The target is the conjugal transfer protein TrbH from Legionella.

Target sequence: MMKNLVLVLMLLSLSACTSMRYGNVSQMSEKSTEFIVKESLIRLVSLYPPAKTKLAIVRPRDNFGLKLIKALRQSGYSVSEGSNAKGAINFFYVMDAPIQNKLYRVTLYLGSKTLTRAYSIKKGTLRPLGLWTRQE

Starting binder sequence: SEELRILREELRLNRREFKREYRELRAQGPAGRAAIRELVREFRQFLKDHPELNSDAAEAELEAIIAQ

Structure prediction before any mutation:
């Protein structure tokens, strides 16, 4: 019985390490989340015309992902929840915080291509740190 | 510090991306000129906002590229 408690605590610790899914930044305000959603949408629209672009995504469970998918559909993208959609680009994202409370980063994956932007908090306000970058 | 190391990596990535986008936009000829002005302005702002990165080399590289 006592060994089961230790095992449960260890399992809970392992769950906290699964940061490779869609979102992993619980400390972002609603306003900051919406800002980065808007930034991501503007960048995506500039590179992937909505009328010509079909996206396939695994259903997100986090606030950022849900807002992003809603914004994509509202902008005219065809967004399907499945990886087998013919002619669709596999789409997913990662939101992380390389320096907690100071530096945040969004990465958008479109097939084999990536788009990344970092954001800093300065005087309590989230703002872009630099350019959108393409990473291999 | 770890913070400075991460910020320097962001500078490196931004320099690489600036050069790549500048070349791509330059290849568009006159149609790319407005986008080039915005790219240069944005990159200069990044360098100005982060004096702690000791970005003199990045600024010199920027000026050399746009002088071509």
């Amino acid at each position: 019985m006592m060994k089961n408690l230790v095992l449960v605590l260890m399992l809970l610790s392992l769950s906290a390490c699964t940061s490779m899914r869609y979102g992993n930044v619980s400390q972002m305000s609603e306003k900051s989340t919406e800002f980065i959603v808007k930034e991501s949408l503007i960048r995506l629209v500039s590179l992937y015309p909505p009328a010509k672009t079909k996206l396939a995504i695994v259903r997100p469970r986090d606030n950022f992902g849900l807002k992003l998918i809603k914004a994509l559909r509202q902008s005219g993208y065809s967004v399907s929840e499945g990886s087998n959609a013919k002619g669709a680009i596999n789409f997913f994202y990662v939101m992380d915080a390389p320096i907690q409370n100071k530096l945040y980063r969004v990465t958008l994956y479109l097939g084999s291509k990536t788009l990344t932007r970092a954001y800093s908090i300065k005087k309590g306000t989230l703002r872009p740190l630099g350019l959108w970058t393409r990473q291999e | 510090s770890e913070e400075l190391r991460i910020l320097r990596e962001e500078l490196r990535l931004n320099r690489r991306e600036f050069k790549r986008e500048y070349r791509e936009l330059r290849a568009q000829g006159p149609a790319g000129r407005a986008a080039i002005r915005e790219l240069v302005r944005e990159f200069r702002q990044f360098l100005k906002d982060h004096p702690e990165l000791n970005s003199d080399a990045a600024e010199a590289e920027l000026e050399a590229i746009i002088a071509q």

None of these binders has been made or tested, and all structures and binding effects are computed predictions.

The first design carries E17L, and the model predicts greatly impaired binding. In the starting binder, E17 on helix 1 lies against the target's T133 and R134, forming both a salt bridge and a backbone hydrogen bond with R134. A leucine side chain can supply neither, which probably explains why no reliable complex emerges. The starting binder remains the parent sequence, the one each new design is built from and compared with.

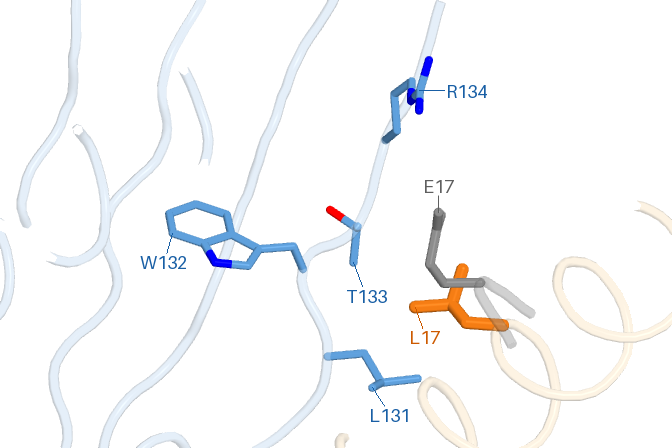
E17L beside target L131, W132, T133 and R134, with the old side chain in gray, the new one in orange and target residues in blue. Only one of the repeated predictions is pictured each time, with dashes for its possible hydrogen bonds; the description keeps to bonds found in a majority of the models.

Following R15E, the target is expected to be bound far worse than by the parent sequence. R15 is on helix 1 but has no persistent contact with the target, so the contacts do not explain why the model fails to settle on a binding mode. The substitution is dropped.

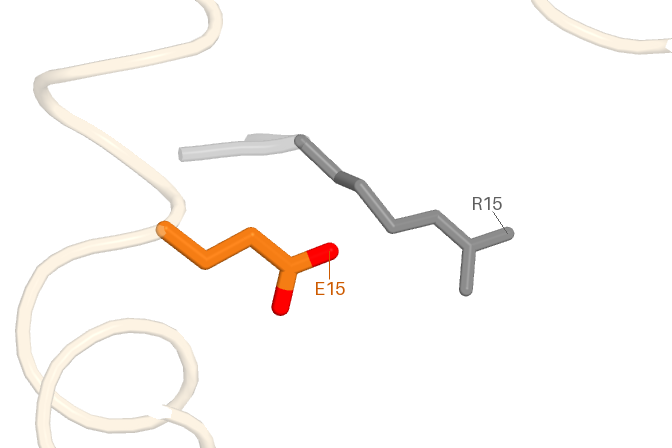
R15E overlaid on the parent's pose, with no target residue near enough to draw.

Applied together, E17Y and E21T are predicted to strongly disfavor binding, and the binder's placement becomes uncertain. Both remove carboxylates from helix 1: E17 pairs with the target's R134, and E21 with its R43. Neutral side chains cannot replace those salt bridges, though the damage cannot be divided between the two substitutions. Neither is kept.

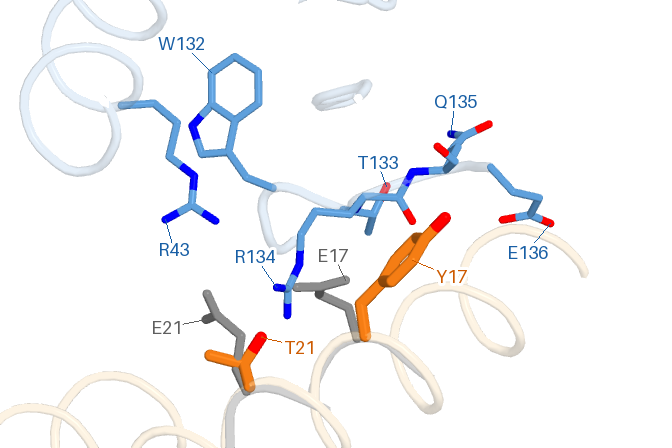
E17Y and E21T overlaid on the parent's pose, near target R43 and W132 through E136.

For I65A, the model gives essentially unaltered binding. This helix 3 position makes no steady target contact as isoleucine or alanine, so the smaller side chain presumably costs the interface nothing. The parent keeps I65.

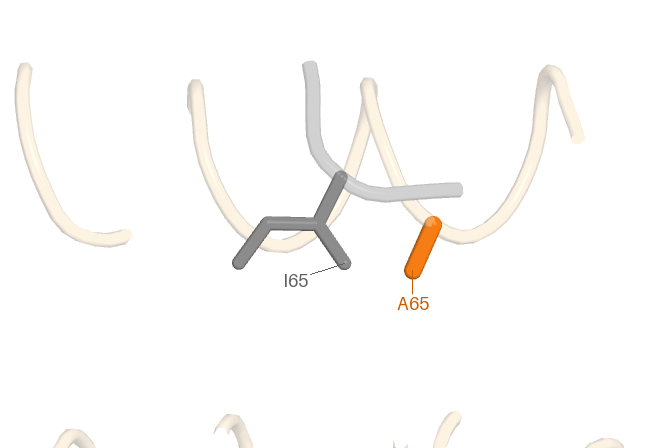
I65A with the old binder overlaid on the new pose and no target residue in range.

With E17Q and E21S, the target should be bound much more weakly, according to a prediction that yields no dependable pose. Glutamine retains the size of glutamate and can still hydrogen bond, but the charges facing target R134 and R43 are gone. That suggests polarity alone is insufficient here, although the paired change prevents a verdict on Q17 itself. Both are discarded.

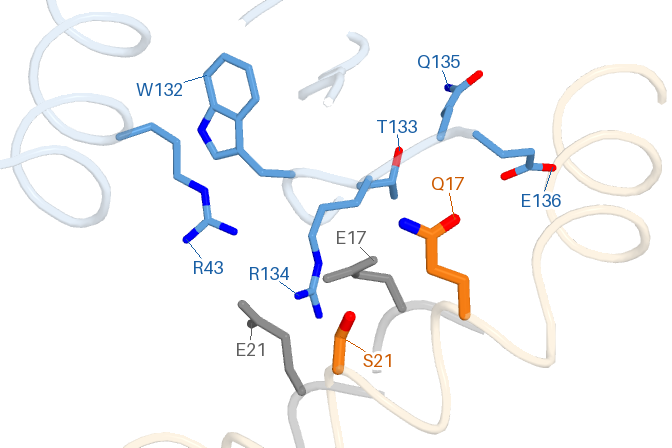
E17Q and E21S overlaid on the parent's pose, near target R43 and W132 through E136.

Introducing F46D heavily disfavors binding in the model, which no longer docks the binder convincingly. F46 on helix 2 rests on the target's loop residues L129 and G130. Aspartate removes the broad aromatic face and puts a charge against a nonpolar patch, a likely reason for the loss. F46 stays.

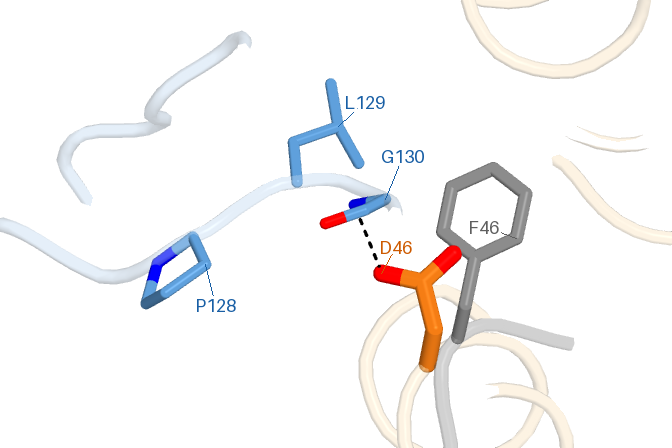
F46D beside target P128, L129 and G130.

The prediction for L7I is improved binding. Either side chain at this helix 1 position touches the target's L129, while the binder's I6 loses its contact with target P98. Isoleucine keeps the hydrophobic character but branches closer to the backbone; it may fit differently, but the contacts offer no clear explanation. This design becomes the parent sequence.

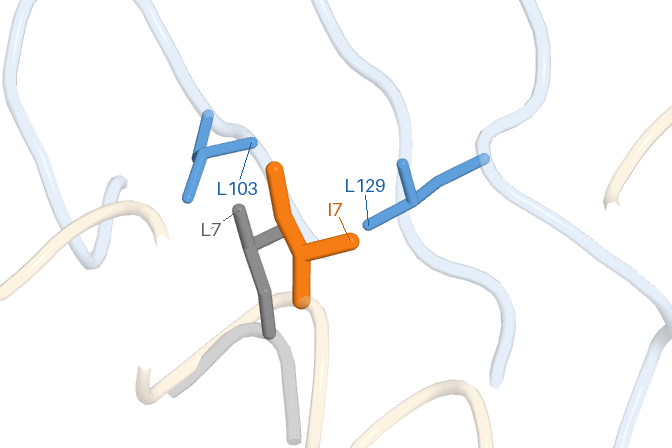
L7I beside target L103 and L129.

After L13R, the target is predicted to be bound worse than by the new parent. L13 on helix 1 only grazes target T133, whereas arginine reaches T116 and hydrogen bonds to T133. However, binder I6 loses its contact with target L103, and binder E42 loses its salt bridge to target R117. Those losses may outweigh the local gain, and the substitution is not adopted.

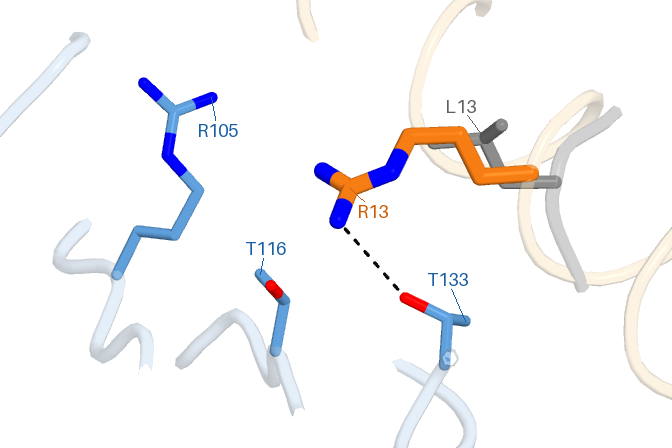
L13R beside target R105, T116 and T133.

On the same parent, H50L favors binding in the model. H50 on helix 2 leans on the target's L129, and leucine suits that nonpolar neighbor chemically but only brushes it.

The benefit may instead come from a shift across the interface. Binder E10 gains a salt bridge to target R105, E17 meets target L131, and I6 regains target P98. In exchange, binder E3 loses its salt bridge to target K102, I6 leaves target L103, and E10 leaves target A118. The parent sequence now carries L7I and H50L.

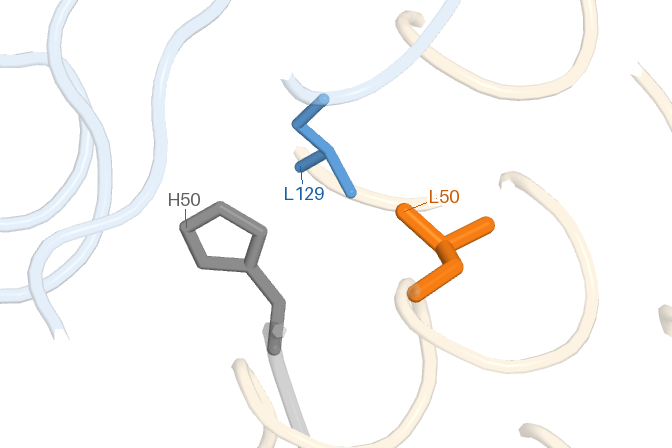
H50L beside target L129, with the old binder overlaid on the new pose.

Model output for L39F with E42T shows severely impaired binding, with no trustworthy pose. Both positions are on helix 2, where L39 sits against the target's L131 and E42 touches it lightly. Phenylalanine could crowd this contact, and threonine is shorter and less comfortable in a helix than glutamate. Either might be responsible, and neither is retained.

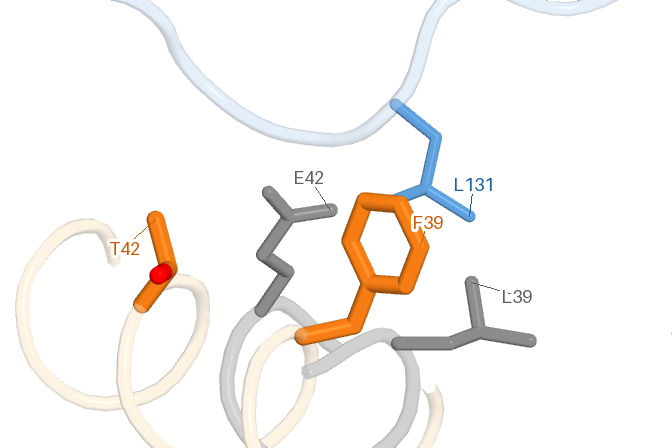
L39F and E42T overlaid on the parent's pose, beside target L131.

Following E38K, the target is expected to be bound far worse than by the parent, and the docking is unresolved. E38 on helix 2 has no lasting target contact, so this charge reversal breaks no identifiable interaction with the target and the result is unexplained. The parent is unchanged.

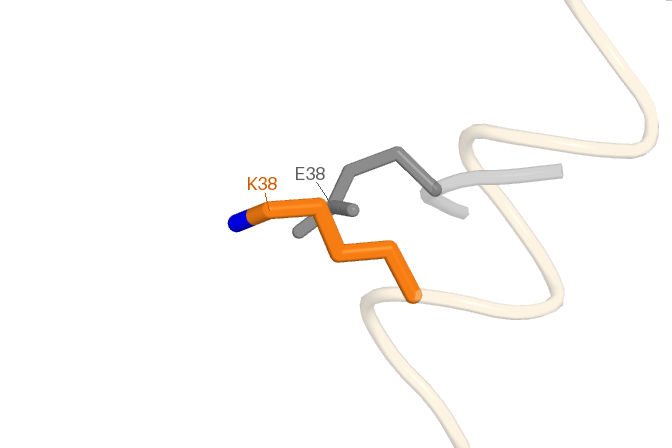
E38K overlaid on the parent's pose, with no target residue close enough to show.

Applied to the parent, A60D is predicted to be about neutral for binding. Neither alanine nor aspartate at this helix 3 position engages the target, which presumably leaves room for a charge. It is not carried forward at this point.

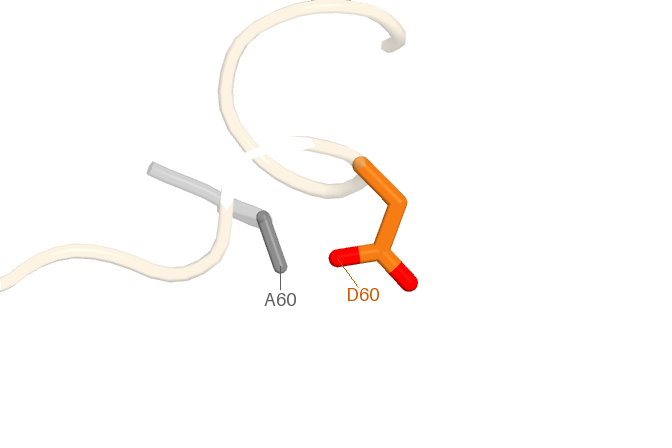
A60D, with no target residue in range.

For E63A, computed binding is about the same. This helix 3 position also stays clear of the target before and after. Binder E42 recovers its salt bridge to target R117 without an evident benefit, suggesting that this pair is not decisive. The parent keeps E63.

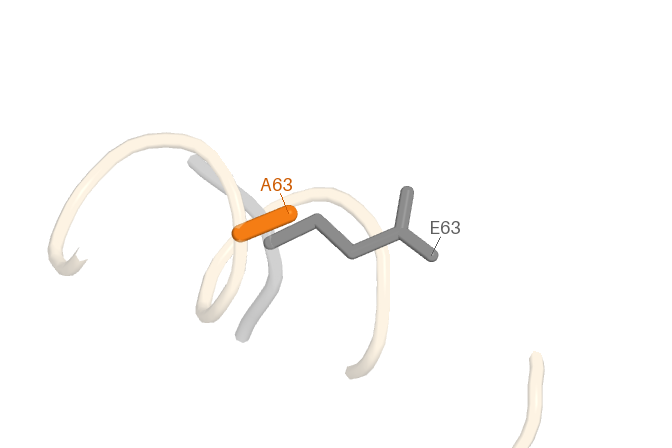
E63A, with no target residue nearby to draw.

With N54G and S55G, the model expects the target to be bound much less well and finds no consistent placement. These binder loop residues make only glancing contact with target K102. Two glycines remove polar side chains and add backbone freedom, so a loosened loop between helices 2 and 3 is a plausible cause. The pair is rejected.

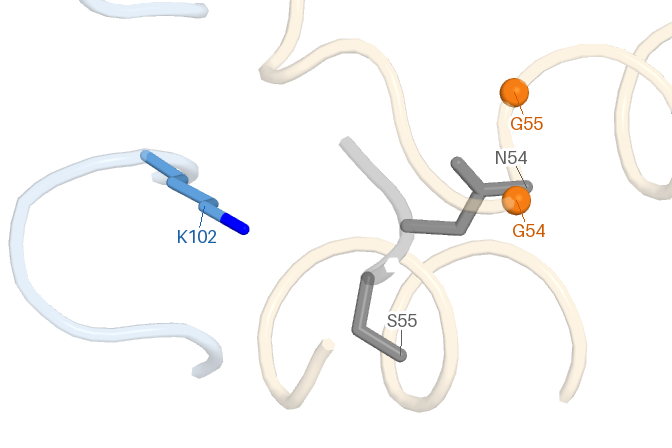
N54G and S55G overlaid on the parent's pose, near target K102.

Combining I7Y and E17K disfavors binding in the prediction. In the current parent, I7 only skims target I99, while tyrosine spreads across I99, L103 and L129. Binder E3 also regains its salt bridge to target K102, and binder R20 is no longer close to the like charge of target R134.

K17 still touches target L131 and hydrogen bonds to the backbone of T116 and L131, but gives up the glutamate's contact with T133 and all its interactions with R134. That loss fits the other results at position 17 and may mask a useful tyrosine, which is not tried alone. Neither substitution is kept.

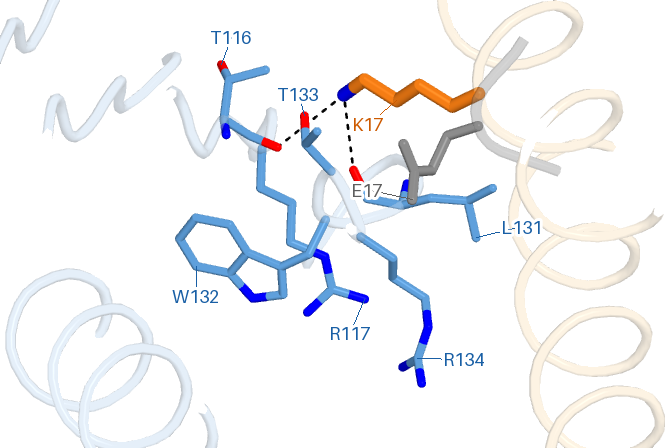
E17K beside target T116, R117 and L131 through R134.

The model reports improved binding for L13R with A60D. L13 makes only marginal contact with target T133 and Q135. Arginine lies along T116 and T133 and hydrogen bonds to T133, despite approaching the positively charged target R105. D60 makes no steady target contact.

Since A60D alone is neutral on this parent, R13 is the likelier contributor, but it is not isolated in this background. Unlike the earlier L13R design, this one includes L50 and loses no contacts elsewhere, so the arginine's value seems to depend on context. Both substitutions join the parent sequence.

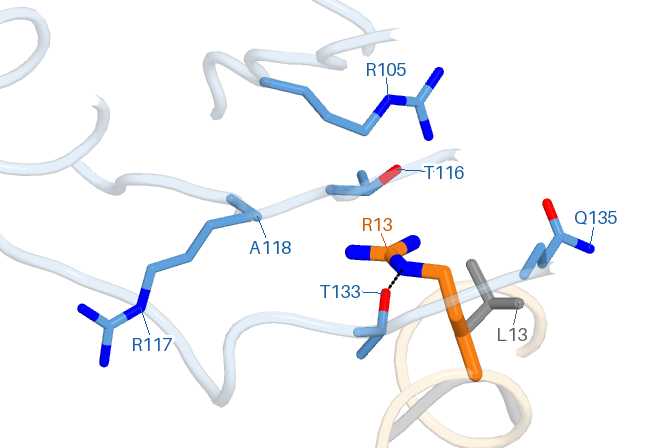
L13R beside target R105, T116, R117, A118, T133 and Q135.

After R8G, the target is predicted to be bound about as well as by the parent. Position 8 on helix 1 has no stable target contact in either form. Glycine generally weakens helices, but no penalty is apparent here. R8 stays.

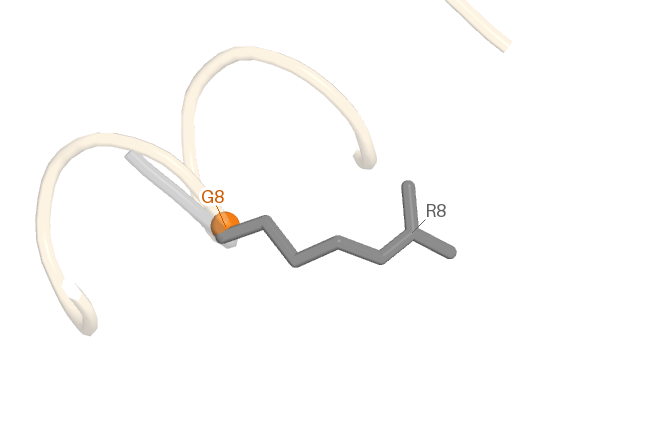
R8G, with no target residue close enough to draw.

Applied to this parent, R15E is roughly binding-neutral in the model. Neither residue contacts the target steadily. The contrast with its large predicted cost in the starting binder suggests that the revised interface is more tolerant, though the contacts do not show why. The parent retains R15.

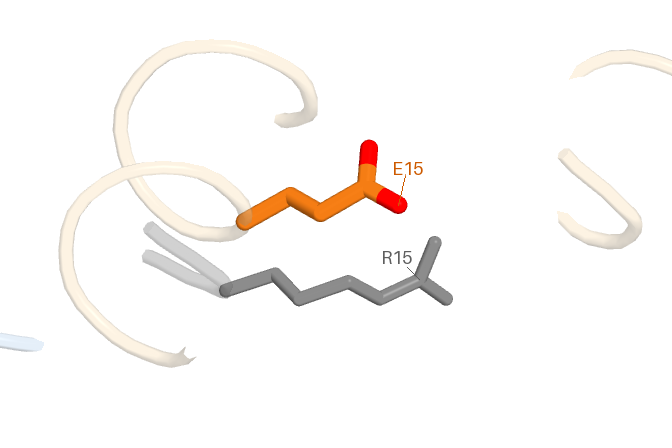
R15E, with no target residue in range.

The prediction for I7L with E38K is largely unaltered binding. I7 has no steady target contact in this parent, while the restored leucine touches target I99. Binder L53 trades target L103 for S120, and position 38 remains out of contact. Neither the earlier advantage of I7 nor the earlier penalty of K38 is evident, although their effects could offset each other. The pair is not adopted.

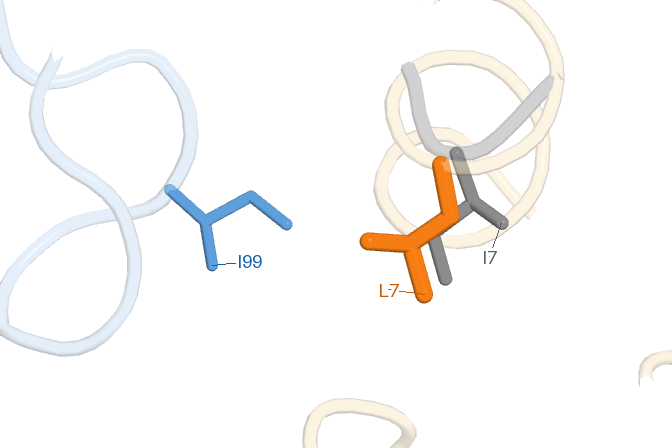
I7L beside target I99.

The best design overall carries L7I, L13R, H50L and A60D. It has a confidently modelled interface and is predicted to bind far better than the starting binder.

Final binder sequence: SEELRIIREELRRNRREFKREYRELRAQGPAGRAAIRELVREFRQFLKDLPELNSDAAEDELEAIIAQ

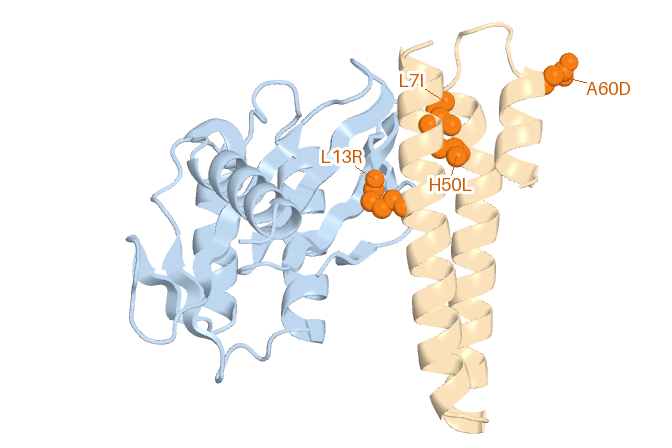
The final complex, with the target in pale blue, the binder in pale orange and side chains that differ from the start as orange spheres.

Against this target, the predictions favor a binder that combines nonpolar contact along the L129 to L131 loop with acidic groups facing nearby basic residues. The best-supported choices are glutamate at binder position 17, for the side chain and backbone of target R134, and a large hydrophobic residue such as F46 over target L129 and G130. Binder L39 covers target L131, whose backbone hydrogen bonds to binder N14, while binder I6 and L53 provide nonpolar contacts around target I99.

The final model also pairs binder E24 with target R134, E10 with target R105, and D49 and E52 with target K122, though none of these is varied individually. Leucine is preferred to histidine at binder position 50, and arginine at 13 is favored only alongside L50 and D60. Either isoleucine or leucine appears workable at 7, and the helix 3 positions tried are permissive.

The predictions argue against removing the charge at binder position 17, putting an acid at 46, combining F39 with T42, or replacing both N54 and S55 with glycine. Charge reversals at 15 and 38 call for caution, since their predicted effects vary with the rest of the sequence.